# Antibody Fv substitutions against an Allisonella CPCC protein

The target is a CPCC family cysteine-rich protein from Allisonella.

Target sequence: MEEADRSHICPVCRKHKFKWFNASEECSVCGWIDDAVQEKYPDWGGCQNDMSLNEARKAYKEGRPIE

Starting Fv, numbered sequentially along each chain: VH: QVQLQESGAEVMKPGASVKISCKATGYTSTSNLMEWMKQRPGGGLEYIGEIYLDDGSTYYNEKFKGKATFTADTSSNTAYMQLSSLTSEDSAVYYCARPANGRMYWGQGTTLTVSS VL: DIELTQSPATLSVTPGDSVSLSCRASQSIGYSLHWYQQKSHEPPRLLIKYATTLQSGIPSRFSGSGSGTDFTLSINSVETEDFGMYFCGQVYNELITFGGGTKLEIK

A model of the two together, with the target as the first chain:
């Protein structure tokens, strides 16, 4: 598997393109830190981000900060 | 509470096929992923692959391509795994597992015995 | 494939002892390492996710540490209900893999 070839769009805001797969990059728009575990398990918090992906999506939609 | 109920134990002949079911019950708002694991006697766990119950999309460990086939019945929230061309190497306990509510839920396991 | 190597294979201890179980990954996986407990005739139970995050309902005598390639599950003052198998598993990429397990048994 080639990590470098897996750039992808921030799953929270969908406005930022991460350069590297699962490299802990922070989204410049919403603050979500790239984490393949949280994308696979969107109900899991306490990973790179304290919020789960689902919680972060809801917070972003409501205009609240991502943590 | 999320609960995963697998179908009962199976005794099969070599060359046959078997279909194992995993029904998810309980309240969850956010997860449709079901993963499948194999555990041989006295052994470790092997990941077989996964299916999303909402759209049927799948991913297979290359080792199990051609052996395992996943399907789902979204209306009953049930995942299925078919194992084909059974051999004694397929004798194992098979688990479904579902990430939800910040946790990982596991079925009770389905014991498959393939008689030589 | 990312290989996980657990050591020791068997760890014999007396209740009250403190122990450490090792899991080593064949490549860096950041914190994407999870610890499971499996008792006889039961499915695995998630103890620690993401290397260090203790699951709700798991006693505080369990802790996880490490990152990258070297991970440790620690049990402070083993109790009789802690005997059984312990597996590490990684979810760094699409292919999930598990270690071979460590059996924690009574001396």
């Amino acid at each position: 598997m080639e990590e470098a070839d897996r750039s992808h769009i921030c799953p929270v805001c969908r406005k930022h393109k991460f350069k590297w797969f699962n490299a802990s990059e922070e989204c410049s728009v919403c603050g979500w830190i790239d984490d393949a575990v949280q994308e696979k398990y969107p109900d899991w918090g306490g990973c790179q981000n304290d919020m789960s992906l689902n919680e972060a999506r809801k917070a972003y939609k409501e205009g609240r900060p991502i943590e | 509470q999320v609960q995963l109920q697998e179908s009962g134990a199976e005794v099969m002949k070599p060359g046959a096929s078997v279909k194992i079911s995993c029904k998810a019950t309980g309240y969850t708002s956010t997860s449709n992923l079901m993963e499948w694991m194999k555990q041989r006697p006295g052994g470790g766990l092997e990941y077989i692959g996964e299916i999303y119950l909402d759209d049927g999309s799948t991913y297979y460990n290359e080792k199990f391509k051609g052996k395992a086939t996943f399907t789902a019945d979204t209306s009953s929230n049930t995942a299925y795994m078919q194992l084909s061309s059974l051999t004694s190497e397929d004798s194992a306990v098979y688990y479904c597992a579902r990430p939800a509510n910040g946790r990982m839920y596991w079925g009770q396991g389905t014991t498959l015995t393939v008689s030589s | 494939d990312i290989e996980l190597t657990q050591s020791p294979a068997t760890l014999s201890v007396t209740p009250g002892d403190s122990v450490s179980l090792s899991c080593r990954a064949s490549q860096s996986i950041g914190y994407s390492l999870h610890w499971y407990q499996q008792k006889s005739h039961e499915p695995p139970r998630l103890l620690i996710k993401y290397a260090t995050t203790l699951q709700s309902g798991i006693p505080s005598r369990f802790s996880g540490s490490g990152s990258g390639t070297d991970f440790t599950l620690s049990i402070n003052s083993v109790e009789t209900e802690d005997f059984g198998m312990y597996f590490c598993g990684q979810v760094y990429n699409e292919l999930i893999t598990f270690g071979g397990g460590t059996k924690l048994e009574i001396k």

All structures here are predicted, and every binding outcome is computed from them, not measured.

## The light chain edge and the heavy chain around target Y41

The first mutant combines light K49->Q in the framework, light T53->S in CDR-L2, and light Y92->W and E94->P in CDR-L3. It ranks lower than the starting design, which remains the parent. Light Q49 and S53 preserve the old contacts, but light W92 leaves target E3 and N22 for target M1, where light P94 also settles. Target K40 gains a salt bridge to heavy E35 and loses its packing against light V91. No single substitution can be blamed.

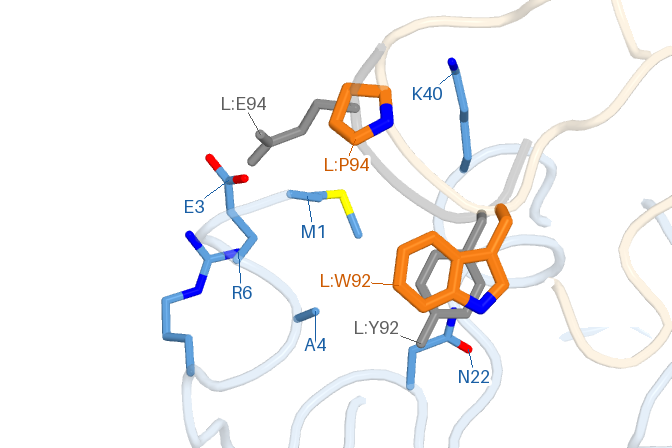
Light Y92->W and E94->P near target M1, E3, N22 and K40, with old side chains gray, new ones orange and target residues blue. Here and below, any dashes link polar atoms that lie close in one sampled model; the text counts only contacts that most of the models share.

Heavy P99->I, in CDR-H3, is predicted to impair binding. The proline rests against target Y41, whereas the mutant cannot be placed reliably. The compact ring may both fit the tyrosine and hold the loop in shape.

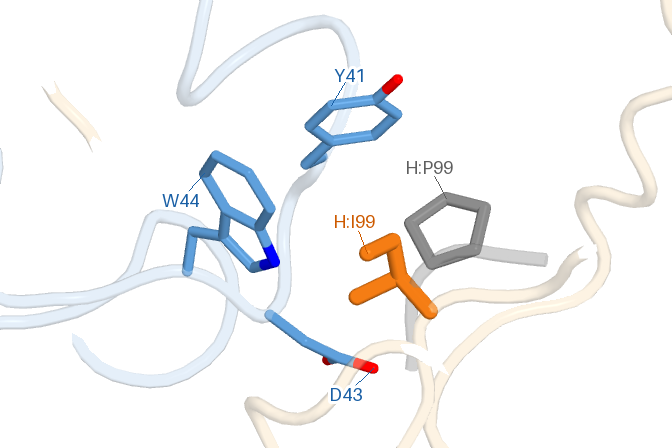
Heavy P99->I beside target Y41, D43 and W44.

With heavy L33->Y in CDR-H1, the modelled interaction gets weaker. Leucine lies against target K40 and Y41. The mutant's binding geometry is uncertain, so crowding by the larger ring is only a possible explanation.

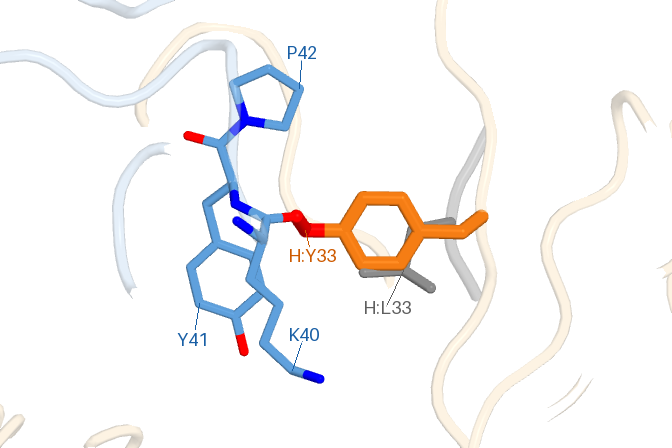
Heavy L33->Y with target K40, Y41 and P42.

Heavy M104->L, in CDR-H3, is inferior by the score. Methionine touches both target Y41 and W44, and no dependable arrangement emerges with leucine. A flexible, unbranched chain may fit these two rings better than a branched one.

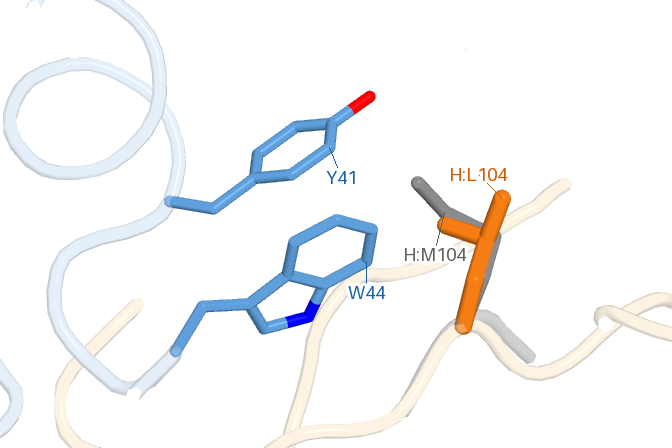
Heavy M104->L next to target Y41 and W44.

Heavy E35->N, in CDR-H1, is predicted to be severely damaging. Glutamate both presses against target Y41 and hydrogen-bonds to it. The mutant's placement is unresolved, but the shorter, neutral asparagine probably cannot reproduce that bond.

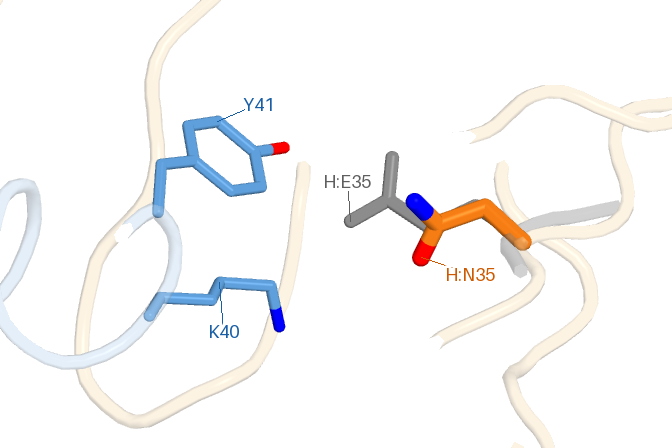
Heavy E35->N laid onto the parent's pose, near target K40 and Y41.

Heavy S31->N, L33->A and P99->W, together with light S32->V in CDR-L1, rank far lower. In the parent, the two serines only graze the target, while heavy L33 and P99 both support target Y41. Shrinking one support and enlarging the other could spoil that pocket, though the model offers no trustworthy complex to check. The starting design is still the parent.

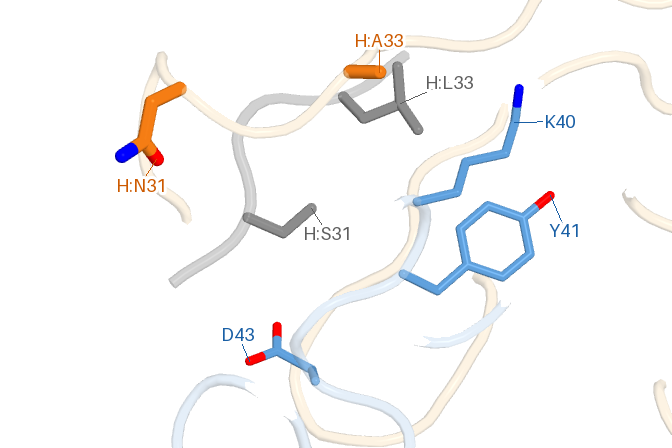
Heavy S31->N and L33->A superimposed on the parent's pose, with target K40, Y41 and D43.

## CDR-H3, CDR-L3 and their neighbours

Heavy R103->E, in CDR-H3, is predicted to improve binding and is carried forward. Both residues hydrogen-bond to target W44 through their own backbone, so the contacts do not explain the gain. The charge reversal may improve longer-range electrostatics or the loop's conformation.

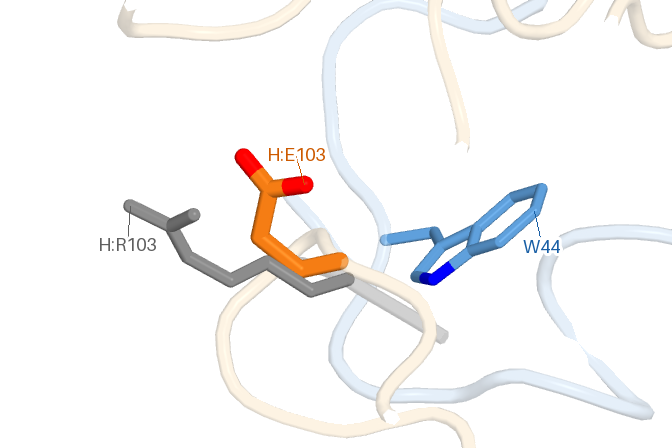
Heavy R103->E alongside target W44.

Light N93->D, in CDR-L3, leaves the ranking about level and is not kept. Asparagine brushes target E3 and K40, and aspartate brushes target F21 and K40. Contacts this slight plausibly contribute little either way.

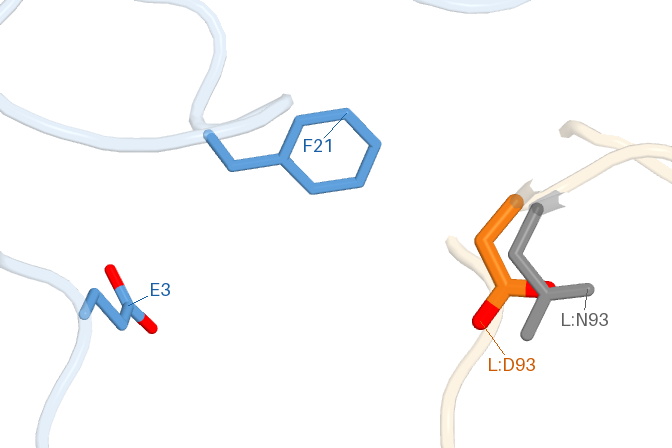
Light N93->D near target E3 and F21.

The modelled interaction gets stronger with light V91->T in CDR-L3, and this mutant becomes the parent. Valine contacts target K40 and Y41, while threonine retains only the tyrosine. Meanwhile, a backbone hydrogen bond to target D43 passes from heavy G102 to heavy N101. Threonine keeps valine's branched shape and adds a hydroxyl, which may suit these partly polar surroundings.

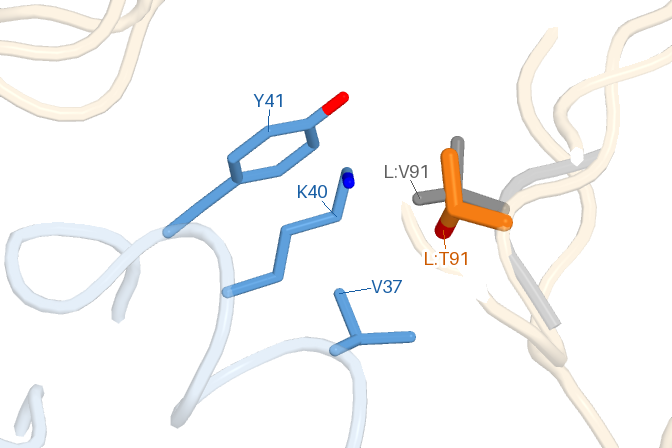
Light V91->T among target V37, K40 and Y41.

Heavy G102->N, in CDR-H3, is predicted to be tolerated without benefit, so the parent stays. Glycine only skims target D43 and W44, whereas asparagine hydrogen-bonds to the backbone of target G45. Heavy N101 loses its bond to target D43, which may cancel the gain.

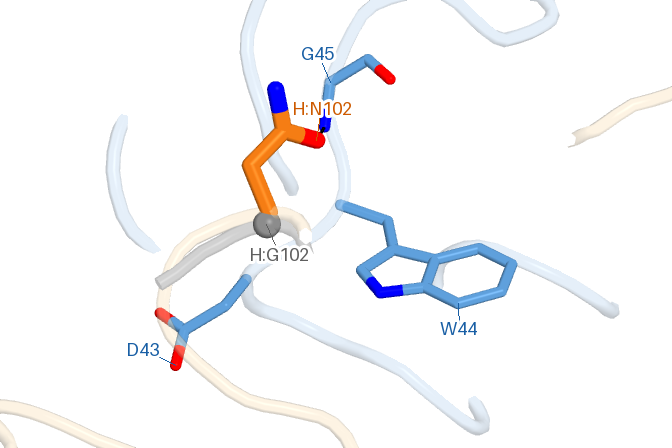
Heavy G102->N beside target D43, W44 and G45.

A mutant carrying heavy S29->T and E35->M with light S32->D and K49->H is far inferior by the score. In the parent, heavy S29 hydrogen-bonds to target D43, heavy E35 to target Y41, and light K49 to the backbone of target G45; light S32 is marginal. The new contacts cannot be read with confidence. Losing heavy E35 is a plausible cause, given the asparagine result there, but is not isolated here.

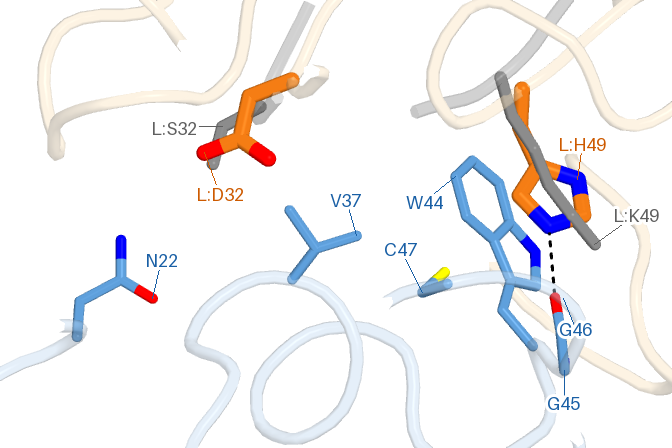
Light K49->H and S32->D with target N22, V37, W44 and G45.

Heavy N101->T, in CDR-H3, makes essentially no difference to predicted binding and is set aside. The hydrogen bond to target D43 survives, presumably because it comes from the binder's backbone and depends little on the side chain.

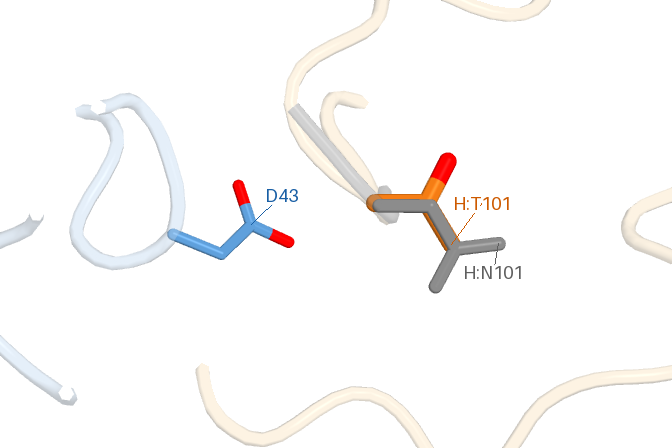
Heavy N101->T next to target D43.

With heavy G102->L, the modelled interaction gets much weaker. Leucine now lies against target G45, and heavy N101 loses its bond to target D43. New hydrogen bonds from heavy T30 and S31 to target D43, and from light E94 to target K40, do not compensate. Since the similarly sized asparagine is tolerated, the likely problem is a nonpolar group against polar target backbone.

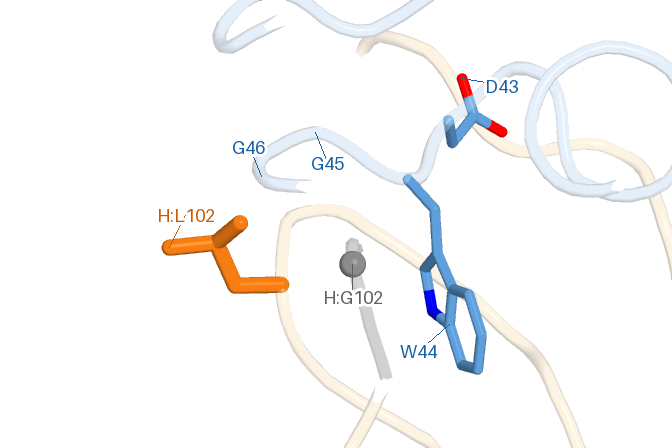
Heavy G102->L along target D43, W44, G45 and G46.

Light T91->S ranks lower than the parent. Threonine sits against target Y41, but serine scarcely reaches it or target V37. With valine also ranking below threonine, this position appears to benefit from both the methyl group and the hydroxyl.

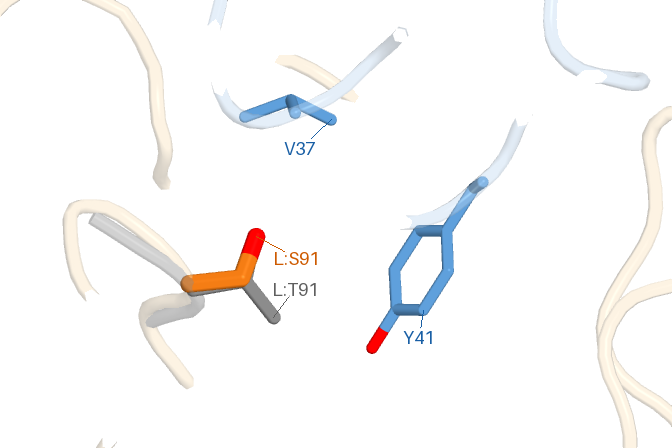
Light T91->S near target V37 and Y41.

## CDR-L2 and the other loops around target D43 to Q48

Light T53->V, in CDR-L2, is predicted to be neutral and is not adopted. The hydrogen bond to the backbone of target G46 disappears, while light Y50 gains bonds to the side chain and backbone of target Q48. These changes may offset each other.

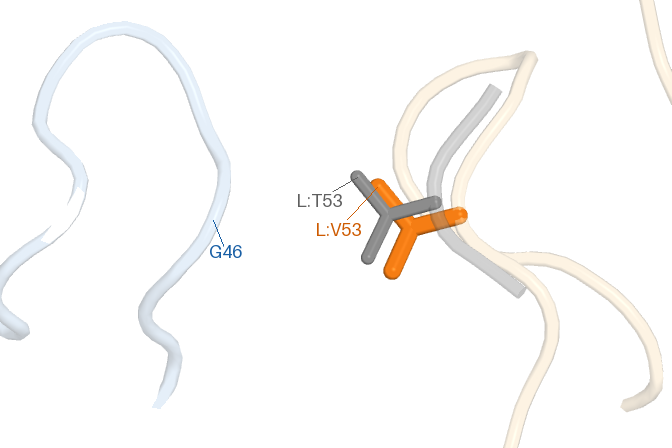
Light T53->V beside target G46.

Combining heavy G102->V with light T53->Y, E94->D and I96->E is predicted to impair binding greatly. Yet the new contacts look attractive. Light E96, in CDR-L3, adds a salt bridge to target K40 and a hydrogen bond to target Y41. The backbone of light D94 bonds to target K40, and light Y53 covers target G46 and C47. On the other hand, light Y50 loses its bond to target D35, and heavy V102 presses on target G45 as leucine did. That nonpolar contact, or the cost of burying a carboxylate, could be responsible, but the contacts do not settle it.

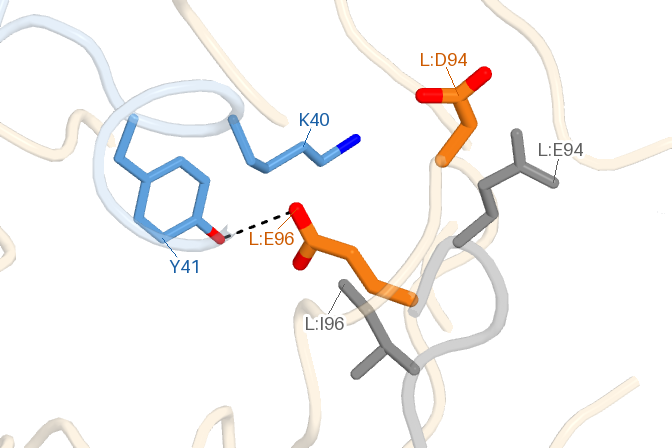
Light I96->E and E94->D with target K40 and Y41.

Heavy S29->A with light H34->Y, K49->T and Y92->M ranks far below the parent. Alanine cannot make the serine's side-chain hydrogen bond to target D43. Light H34 and K49 both flank target W44 in the parent, and light Y92 meets target E3 and N22. The mutant has no reliable docked structure, and the loss cannot be divided among these positions.

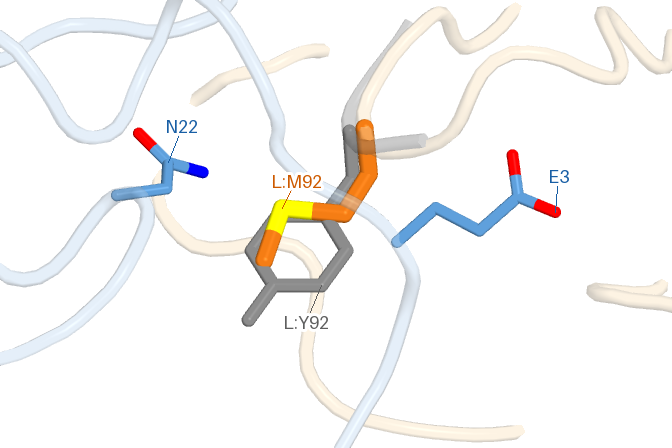
Light Y92->M near target E3 and N22.

Heavy N101->T and G102->N, joined by light T53->K and N93->D, are predicted to be advantageous, and all four are kept. Heavy T101 gives up the bond to target D43, but heavy N102 bonds backbone to backbone with that residue and also reaches the backbone of target G45. Light K53 maintains the bond to target G46, and light D93 settles against target F21. Heavy A100 gains a backbone hydrogen bond to target W44, and light Y50 trades packing against target Q48 for hydrogen bonds. Three of these substitutions are neutral when tried singly and the lysine is never tried alone, so the gain may come from light K53 or from the combination.

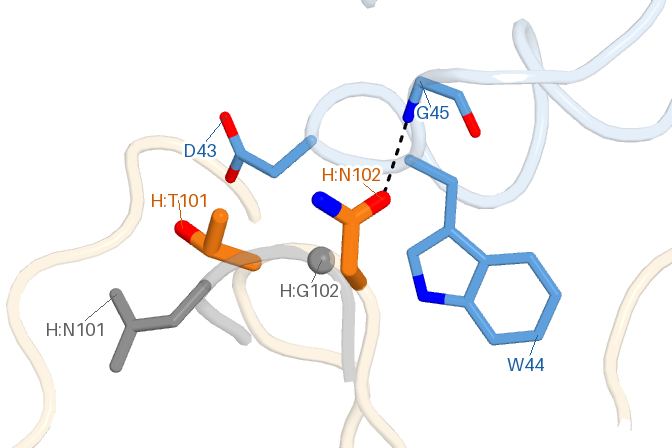
Heavy G102->N and N101->T beside target D43, W44 and G45.

## The whole interface

The best design carries heavy N101->T, G102->N and R103->E with light T53->K, V91->T and N93->D. It ranks far higher than the start, and its interface is predicted with confidence.

Final Fv: VH: QVQLQESGAEVMKPGASVKISCKATGYTSTSNLMEWMKQRPGGGLEYIGEIYLDDGSTYYNEKFKGKATFTADTSSNTAYMQLSSLTSEDSAVYYCARPATNEMYWGQGTTLTVSS VL: DIELTQSPATLSVTPGDSVSLSCRASQSIGYSLHWYQQKSHEPPRLLIKYATKLQSGIPSRFSGSGSGTDFTLSINSVETEDFGMYFCGQTYDELITFGGGTKLEIK

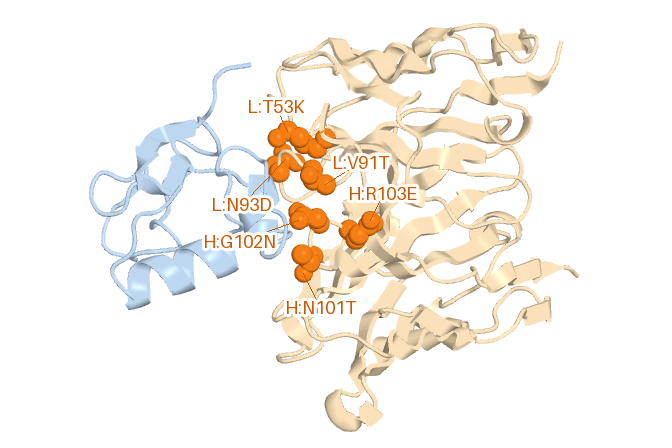
The final complex, with the target pale blue, the binder pale orange and side chains that differ from the start as orange spheres.

The predictions favor a binder that closely surrounds target Y41 and W44. Around the tyrosine, they prefer moderately sized hydrophobic residues at heavy L33, P99 and M104, a hydrogen-bonding glutamate at heavy E35, and a branched polar residue at light T91. The tryptophan is held by heavy M104 and light H34, L46 and K49. Next to these, target K40 pairs with the acidic heavy E50 and rests on light I96, while the aromatic light Y50 spans target D35, V37, C47 and Q48.

Along target D43 to G46, the models favor hydrogen bonds, many involving backbone. Heavy 102 suits glycine or asparagine, heavy 103 does better with glutamate than arginine, and light 53 accepts several kinds of side chain. At the edge, light Y92 and D93 cover target F21 and N22.

The changes to avoid, on these predictions, are replacing heavy E35, reshaping the hydrophobic residues around target Y41, trimming light 91 to serine, and putting a bulky nonpolar side chain at heavy 102. Extra contacts alone are a poor guide, since mutants can gain them and still rank far lower.